# Antibody Fv variants against a Thermocatellispora tengchongensis Lrp family regulator

The target is a DNA-binding Lrp family transcriptional regulator from Thermocatellispora tengchongensis.

Target sequence: MERDHDPTGWTFLTRHARALILIHRDPHIRIRDLATAMGTTERTAQNIVADLTADGYLTRLRTGRRTTYLIDSTKSLRYPPAAPLPVSVLLEVLAASAPQAITPAARPSAPML

Starting Fv, with heavy (HC) and light (LC) chains each numbered sequentially: VH: EVQLVQSGAEVKKPGESLKISCKGSGYSFTSYWIGWVRQMPGKGLEWMGMIDPFNSYTRYSPSFQGQVTISADKSITTAYLQWSSLKASDTAMYYCARVRAFDRGLIVDPWGQGTLVTVSS VL: DIVMTQTPLSSPVTLGQPASISCRSSQSLLNREGINALSWLQQRPGQPPRLLIYKASDRFSGVPDRFSGSGAGTDFTLKISRVEAEDVGVYYCMQLREDPITFGGGTKVEIK

Here is the predicted structure of the unmutated complex.
């Protein structure tokens, strides 16, 4: 059990699902800021992004020295009971939520809010 | 059934403002980016920029930065391209197109039908 | 920016004969996942562009099998095995490796 997992104990969503949500909100997010928002290490965040990219859920577009991520929203959720449902269902539900300030590049310590 | 439908042709004079539209239907509008492409008369295609309608994150090609504004209104599934002051050199066909991750790659599909903008004295 | 160079500028072809279009990029289009981020578009007279080929060689849905793409890295080719009258138009290569997205100058295919 890693000390960097969710500080509230547990969540309904896996770290891979939370990464997709955070990237959907900020496609230009840095790995450091993704890790902070997820409550985990940079290495873990890199591994999660690598998993998502290898499986085709994320595709990279080079933007200078940074990366812009695009999500293949038509791919099925990776959970057998929900496998017929596309990723877009997960993202659309969360688009109804109030956006959070998840772009900490402009505020290096801002995610503390 | 997935469609991008653009606003009609425009005839304008130099110095006038203009806002043209691109309405998406048949898909989850906020799941995909919208790009804008210029085609000057008798010329090839030029990428102008793109927008993520979910969060309004926008990127411009360098030659178009500061020359146009790309925006979107997700509540009516519509993206926009606008000029504050048109020039004769803005005379062109303008296309919108959907940008998406697909099959481990990126594609641009579908394309709108185009909006012809004519700017002349 | 990645510069895309197409040749030839014009390709007059007899009906039923093959056509071949070359596209070169100023930088490799191969991404970290081993995928070439190169698309081919067709623009028929008076129509918007249409996606034909993505990932250098994958035919998009509804595209006839007489269209094929090949190449890797910086050199790419679109072939039409037997040109039909409906294939008249301008063909563009397009890189999606990096922003800004860029196009080749286009190749006009016409019946002679």
């Amino acid at each position: 059990m890693e000390r960097d997992h969710d500080p509230t104990g547990w969540t309904f969503l896996t770290r891979h699902a939370r990464a997709l949500i955070l990237i959907h909100r900020d496609p230009h997010i840095r790995i450091r800021d993704l890790a902070t928002a997820m409550g985990t290490t940079e290495r873990t965040a890199q591994n999660i992004v690598a998993d998502l990219t290898a499986d085709g859920y994320l595709t990279r577009l080079r933007t200078g020295r940074r990366t812009t991520y695009l999500i293949d929203s038509t791919k099925s959720l990776r959970y057998p009971p929900a496998a017929p449902l596309p990723v877009s269902v997960l993202l659309e539900v969360l688009a109804a939520s109030a956006p959070q300030a998840i772009t900490p590049a402009a505020r290096p310590s801002a995610p503390m809010l | 059934e997935v469609q991008l439908v653009q606003s009609g042709a425009e005839v304008k004079k130099p110095g006038e403002s203009l806002k043209i539209s691109c309405k998406g239907s048949g898909y989850s509008f906020t799941s995909y980016w919208i790009g804008w492409v210029r085609q000057m008369p008798g010329k090839g295609l030029e990428w102008m920029g793109m927008i993520d309608p979910f969060n309004s994150y926008t990127r411009y090609s360098p030659s178009f930065q500061g020359q146009v504004t790309i925006s979107a209104d997700k509540s009516i599934t519509t993206a926009y391209l606008q000029w504050s002051s048109l020039k004769a050199s803005d005379t062109a066909m303008y296309y919108c197109a959907r940008v998406r991750a697909f099959d481990r790659g990126l594609i641009v599909d579908p394309w709108g039908q185009g909006t012809l903008v004519t700017v002349s004295s | 920016d990645i510069v895309m160079t197409q040749t030839p500028l014009s390709s007059p072809v007899t009906l039923g004969q093959p056509a071949s279009i070359s596209c070169r990029s100023s930088q490799s289009l191969l991404n970290r996942e081993g995928i070439n981020a190169l698309s081919w578009l067709q623009q028929r007279p008076g129509q918007p562009p249409r996606l034909l080929i993505y990932k250098a060689s994958d035919r998009f849905s509804g595209v006839p099998d007489r269209f094929s793409g090949s190449g890797a890295g910086t050199d790419f080719t679109l072939k039409i095995s037997r040109v039909e009258a409906e294939d008249v138009g301008v063909y563009y290569c397009m890189q999606l490796r990096e922003d800004p997205i860029t196009f080749g100058g286009g190749t006009k295919v016409e019946i002679k």

All structures and binding outcomes here are computed predictions, and none has been checked by experiment.

## Variant 1: HC F to H at position 54 and N to F at position 55

Predicted affinity is lower with these mutations than in the starting design, which remains the reference. HC F54 lies against target H24, R25 and A95, whereas histidine retains only A95. At HC 55, phenylalanine rests on target R25 but gives up asparagine's hydrogen bond to its backbone. Either mutation could be responsible.

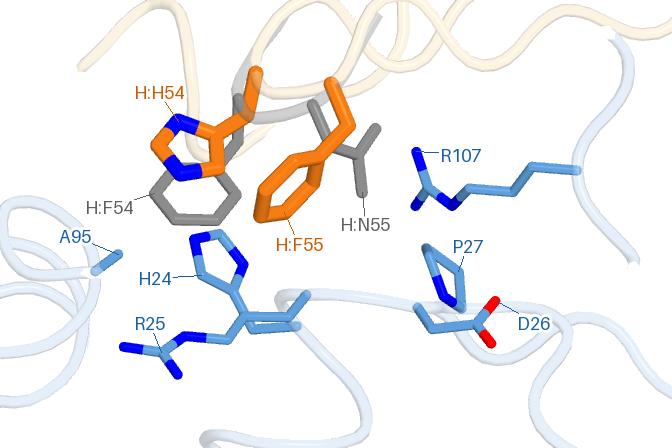
HC F to H at position 54 and N to F at position 55, with old side chains gray, new ones orange and target residues, including H24, R25 and A95, blue. Only one of the repeated predictions is pictured each time, with dashes for its possible hydrogen bonds; a bond that most other predictions lack is treated as absent in the text.

## Variant 2: HC S to L at position 31

Leucine gives higher predicted affinity, and this variant becomes the reference. Serine only grazes target S73, S88 and E92, while leucine settles against the helical residues S88, L91 and E92. The larger nonpolar side chain probably covers surface that serine leaves open. Neighbouring HC Y32 also gains a hydrogen bond to target S73.

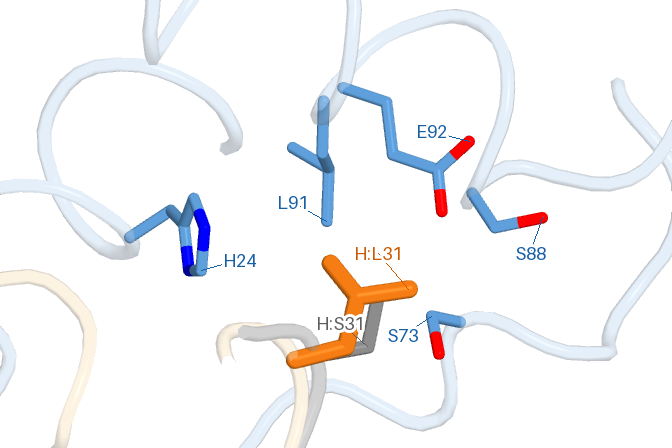
HC S to L at position 31, beside target S73, S88, L91 and E92.

## Variant 3: HC F to Q at position 54 and G to N at position 105

Predicted affinity is much lower, and neither mutation is kept. In the reference, HC F54 spans target H24, R25, A95 and A96, but glutamine reaches only H24. HC N105 adds a backbone hydrogen bond to target T59, which glycine scarcely meets. Losing the ring is a plausible cause, although replacing a flexible glycine may also carry a cost.

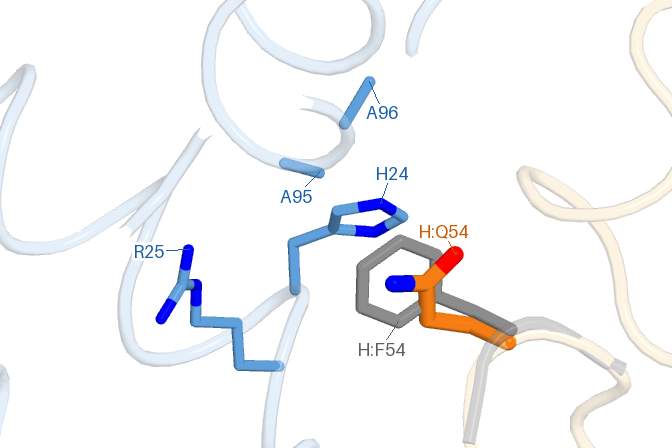
HC F to Q at position 54, with target H24, R25, A95 and A96.

## Variant 4: HC R to Y at position 104

Tyrosine leaves predicted affinity about the same, so arginine stays. HC R104 contacts target G56 in the reference. Tyrosine covers both D55 and G56 and hydrogen bonds to the D55 backbone, yet these additions bring no evident benefit.

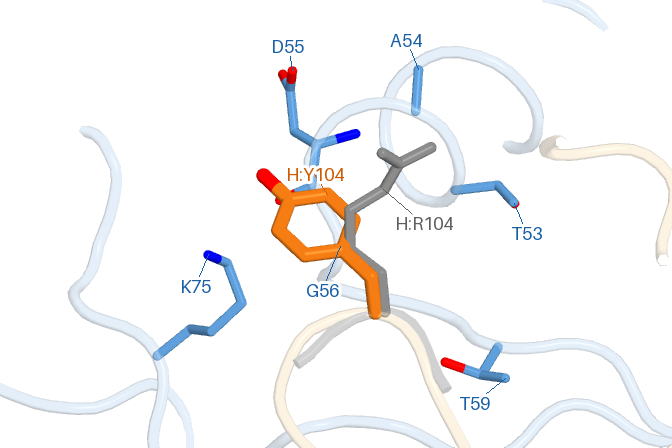
HC R to Y at position 104, near target A54, D55 and G56.

## Variant 5: HC N to S at position 55 and LC R to L at position 97

This pair has higher predicted affinity, and both mutations are carried forward. LC L97 preserves the main-chain hydrogen bond with target R62 while removing a positive charge beside that arginine. HC S55 loses the bond to the target R25 backbone and makes little contact. Elsewhere, HC M50 meets target L61, HC Y57 meets target P27, and HC R100 forms a salt bridge with target D72. Relief of repulsion is a reasonable explanation, but neither mutation is tested alone.

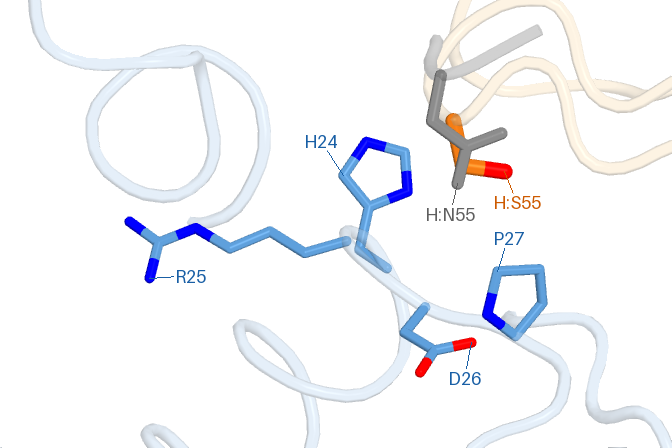
HC N to S at position 55, beside target H24, R25 and P27.

## Variant 6: HC S to P at position 55

With proline, predicted affinity is far lower, and serine is retained. Proline sits more closely against target R25 and P27, but HC Y57 loses its own contact with P27. Because proline restricts the backbone and lacks an amide hydrogen, it may disturb the shape of CDR-H2.

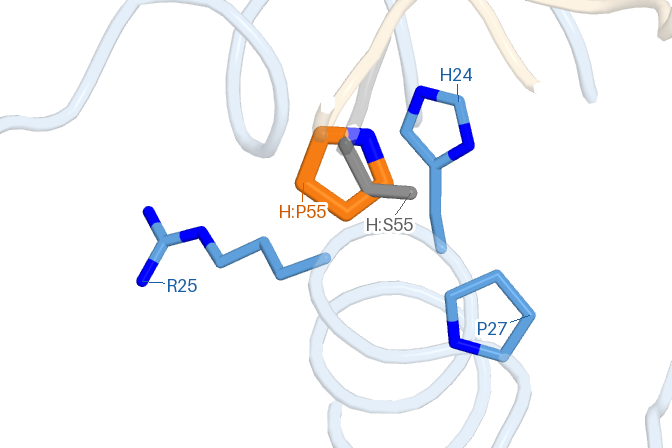
HC S to P at position 55, with target H24, R25 and P27.

## Variant 7: HC F to Y at position 54 and R to N at position 104

Predicted affinity is essentially unchanged, and the reference stands. HC Y54 keeps the ring contacts with target H24, R25 and A95, though not A96. HC N104 loses arginine's hydrogen bond to the target A54 backbone and only skims D55, G56 and T59. Together with variant 4, this suggests that HC 104 contributes little.

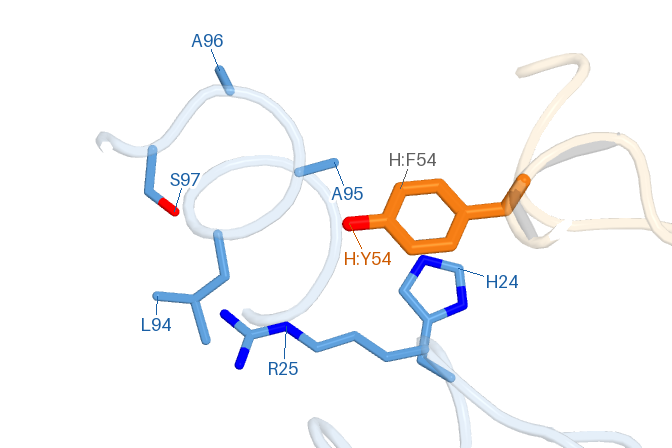
HC F to Y at position 54, among target H24, R25, A95 and A96.

## Variant 8: LC E to D at position 98 and D to P at position 99

These mutations give much lower predicted affinity and are dropped. The shorter LC D98 loses the salt bridge to target R62. LC P99 still touches target L61 but lacks the main-chain hydrogen bond with R62, consistent with proline's inability to donate one. LC Q27 also releases R62, and HC R100 loses its bonds to target D72 and T74. A new hydrogen bond from HC R59 to target T63 apparently cannot compensate.

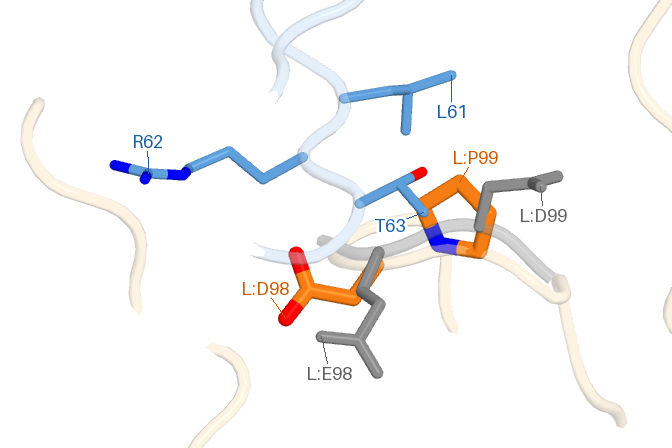
LC E to D at position 98 and D to P at position 99, along target L61, R62 and T63.

## Variant 9: HC Y to E at position 57 and LC L to I at position 97

Predicted affinity is lower, so the reference is kept. HC Y57 lies against target P27 and H28 and hydrogen bonds to H28. Glutamate merely contacts H28 and brings a negative charge near target D26, a likely source of repulsion. LC I97 keeps the backbone bond to target R62, but LC Q27 loses its bond there and HC M50 leaves target L61, so isoleucine may share the cost.

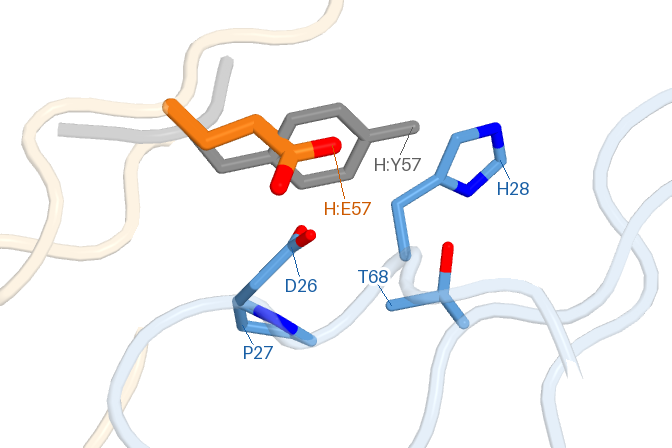
HC Y to E at position 57, near target D26, P27, H28 and T68.

## Variant 10: HC R to K at position 59 and L to M at position 106

The result is lower predicted affinity, and neither mutation is retained. HC K59 still touches target T63, and HC M106 still covers target T59, L61 and L70. HC G105 gains a backbone hydrogen bond to T59, while HC M50 loses L61. These small shifts do not clearly explain the decline.

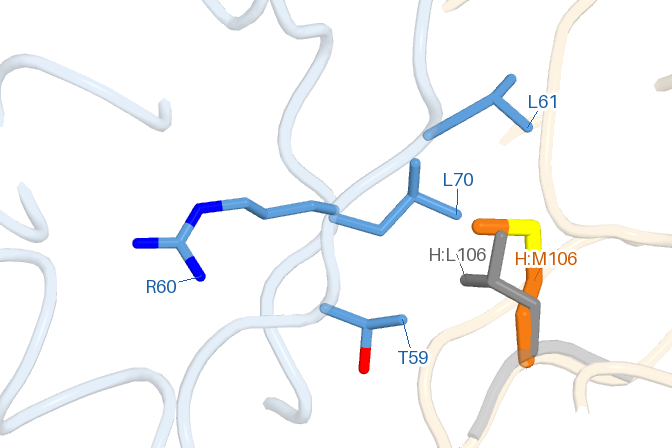
HC L to M at position 106, with target T59, L61 and L70.

## Variant 11: HC F to D at position 54 and R to H at position 100

Predicted affinity is far lower, and the variant is set aside. HC D54 touches target H24 and hydrogen bonds to S97 but abandons R25, A95 and A96. HC H100 only brushes target L70, forfeiting arginine's salt bridge to D72 and hydrogen bond to T74. The lost ring and the lost charge pairing may both matter.

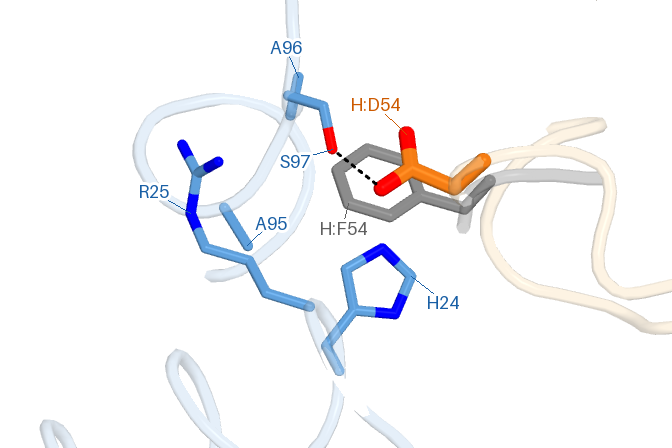
HC F to D at position 54, beside target H24, R25, A95 and S97.

## Variant 12: HC W to F at position 33 and LC R to Q at position 32

Together these mutations yield higher predicted affinity and define the new reference. HC F33 meets target P27, T68 and L70, just as tryptophan does. LC R32 holds a positive charge against target R60, whereas neutral glutamine hydrogen bonds to it. Exchanging repulsion for a hydrogen bond could explain the gain, although a contribution from the smaller ring cannot be excluded. HC Y57 also shifts its hydrogen bond from target H28 to T68.

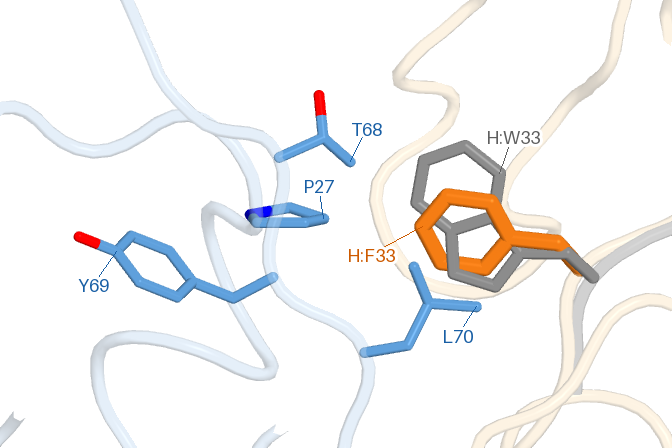
HC W to F at position 33, with target P27, T68 and L70.

## Variant 13: HC F to S at position 33 and A to Q at position 101

Predicted affinity is much lower, and both mutations are discarded. HC S33 makes no lasting contact in place of the ring on target P27, T68 and L70. HC Q101 keeps alanine's contacts with target L70 and D72 and adds hydrogen bonds to T59 and the G56 backbone. However, HC R100 loses its salt bridge to D72, and HC Y57 its bond to T68. The missing ring, crowding by glutamine, or both may outweigh the added bonds.

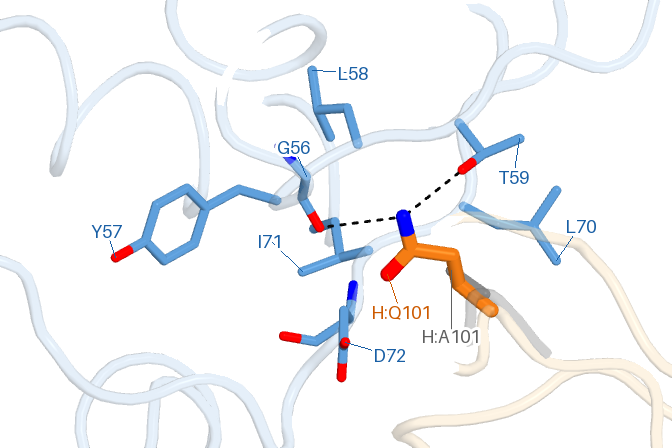
HC A to Q at position 101, among target G56, T59, L70 and D72.

## Variant 14: HC F to Y at position 54 and LC E to D at position 98

Predicted affinity is similar to that of the reference, which stays in place. HC Y54 again keeps target H24, R25 and A95 while losing A96. Here LC D98 preserves glutamate's salt bridge to target R62. This suggests that the large drop in variant 8 stems from proline, or from the combination, rather than from aspartate alone.

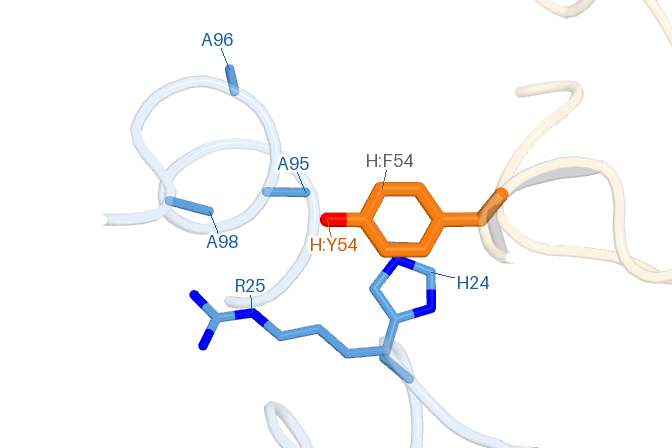
HC F to Y at position 54, near target H24, R25, A95 and A96.

## Variant 15: HC S to N at position 28

Asparagine makes no appreciable difference to predicted affinity and is not adopted. Both side chains hydrogen bond to target E92, so either small polar donor seems adequate beside this carboxylate.

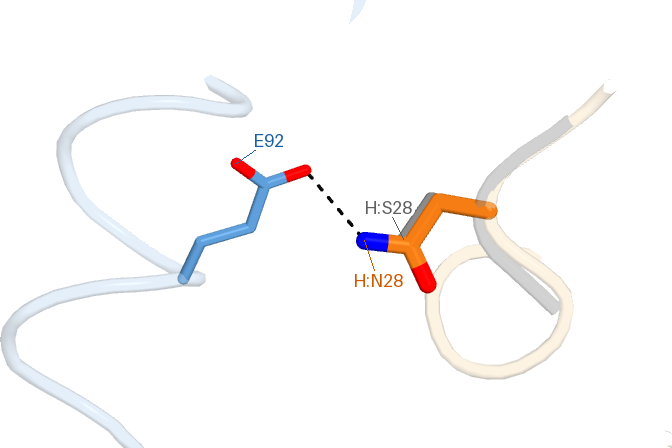
HC S to N at position 28, beside target E92.

## Variant 16: HC F to W at position 54 and L to T at position 106

Predicted affinity is lower, leaving the reference unchanged. HC W54 contacts the same target residues as phenylalanine. HC T106 hydrogen bonds to target T59 and still touches L70, but gives up leucine's nonpolar contact with T59 and L61. HC A101 gains target T59 and I71, while HC L31 loses target S73. Poorer coverage of the target strands may be responsible, though tryptophan's bulk could also contribute.

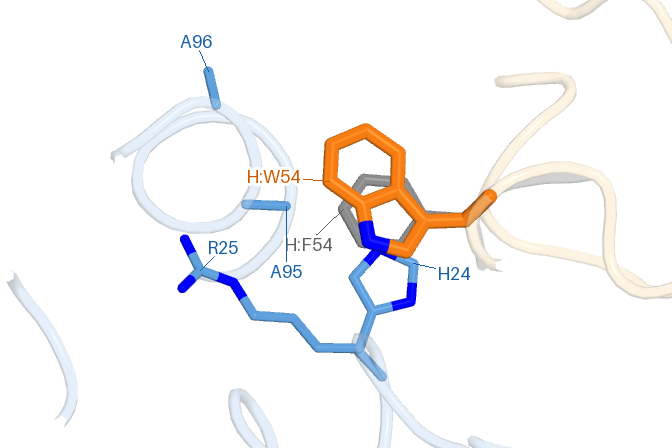
HC F to W at position 54, with target H24, R25, A95 and A96.

## The final design and what the predictions favor

Variant 12 is the best overall, with a confidently modelled interface and much higher predicted affinity than the start. Its HC carries S to L at position 31, W to F at position 33 and N to S at position 55. Its LC carries R to Q at position 32 and R to L at position 97.

Final sequence: VH: EVQLVQSGAEVKKPGESLKISCKGSGYSFTLYFIGWVRQMPGKGLEWMGMIDPFSSYTRYSPSFQGQVTISADKSITTAYLQWSSLKASDTAMYYCARVRAFDRGLIVDPWGQGTLVTVSS VL: DIVMTQTPLSSPVTLGQPASISCRSSQSLLNQEGINALSWLQQRPGQPPRLLIYKASDRFSGVPDRFSGSGAGTDFTLKISRVEAEDVGVYYCMQLLEDPITFGGGTKVEIK

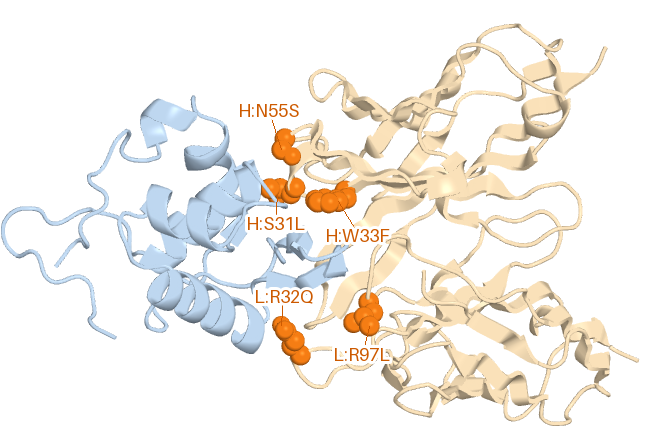
The final complex, with the target pale blue, the binder pale orange and side chains that differ from the start as orange spheres.

On the HC, the predictions favor nonpolar and aromatic coverage. Leucine at HC 31, against target S88, L91 and E92, is the only gain traced to a single mutation, and the other preferences rest largely on pairs. These point to phenylalanine or tyrosine at HC 54 across target H24, R25 and A95, a ring at HC 33 and tyrosine at HC 57 around target P27, and leucine at HC 106 over target T59, L61 and L70. Arginine at HC 100 suits target D72 and T74.

On the LC, the predictions favor complementing target R60 and R62, with neutral side chains at LC 32 and 97, acidic ones retained at LC 33 and 98, and backbone hydrogen bonds from LC 97 and 99.

HC 28 and 104 tolerate the replacements tried. The predictions disfavor proline at HC 55 and probably LC 99, small or polar replacements for the rings at HC 33 and 54, and like charges beside target D26, R60 or R62.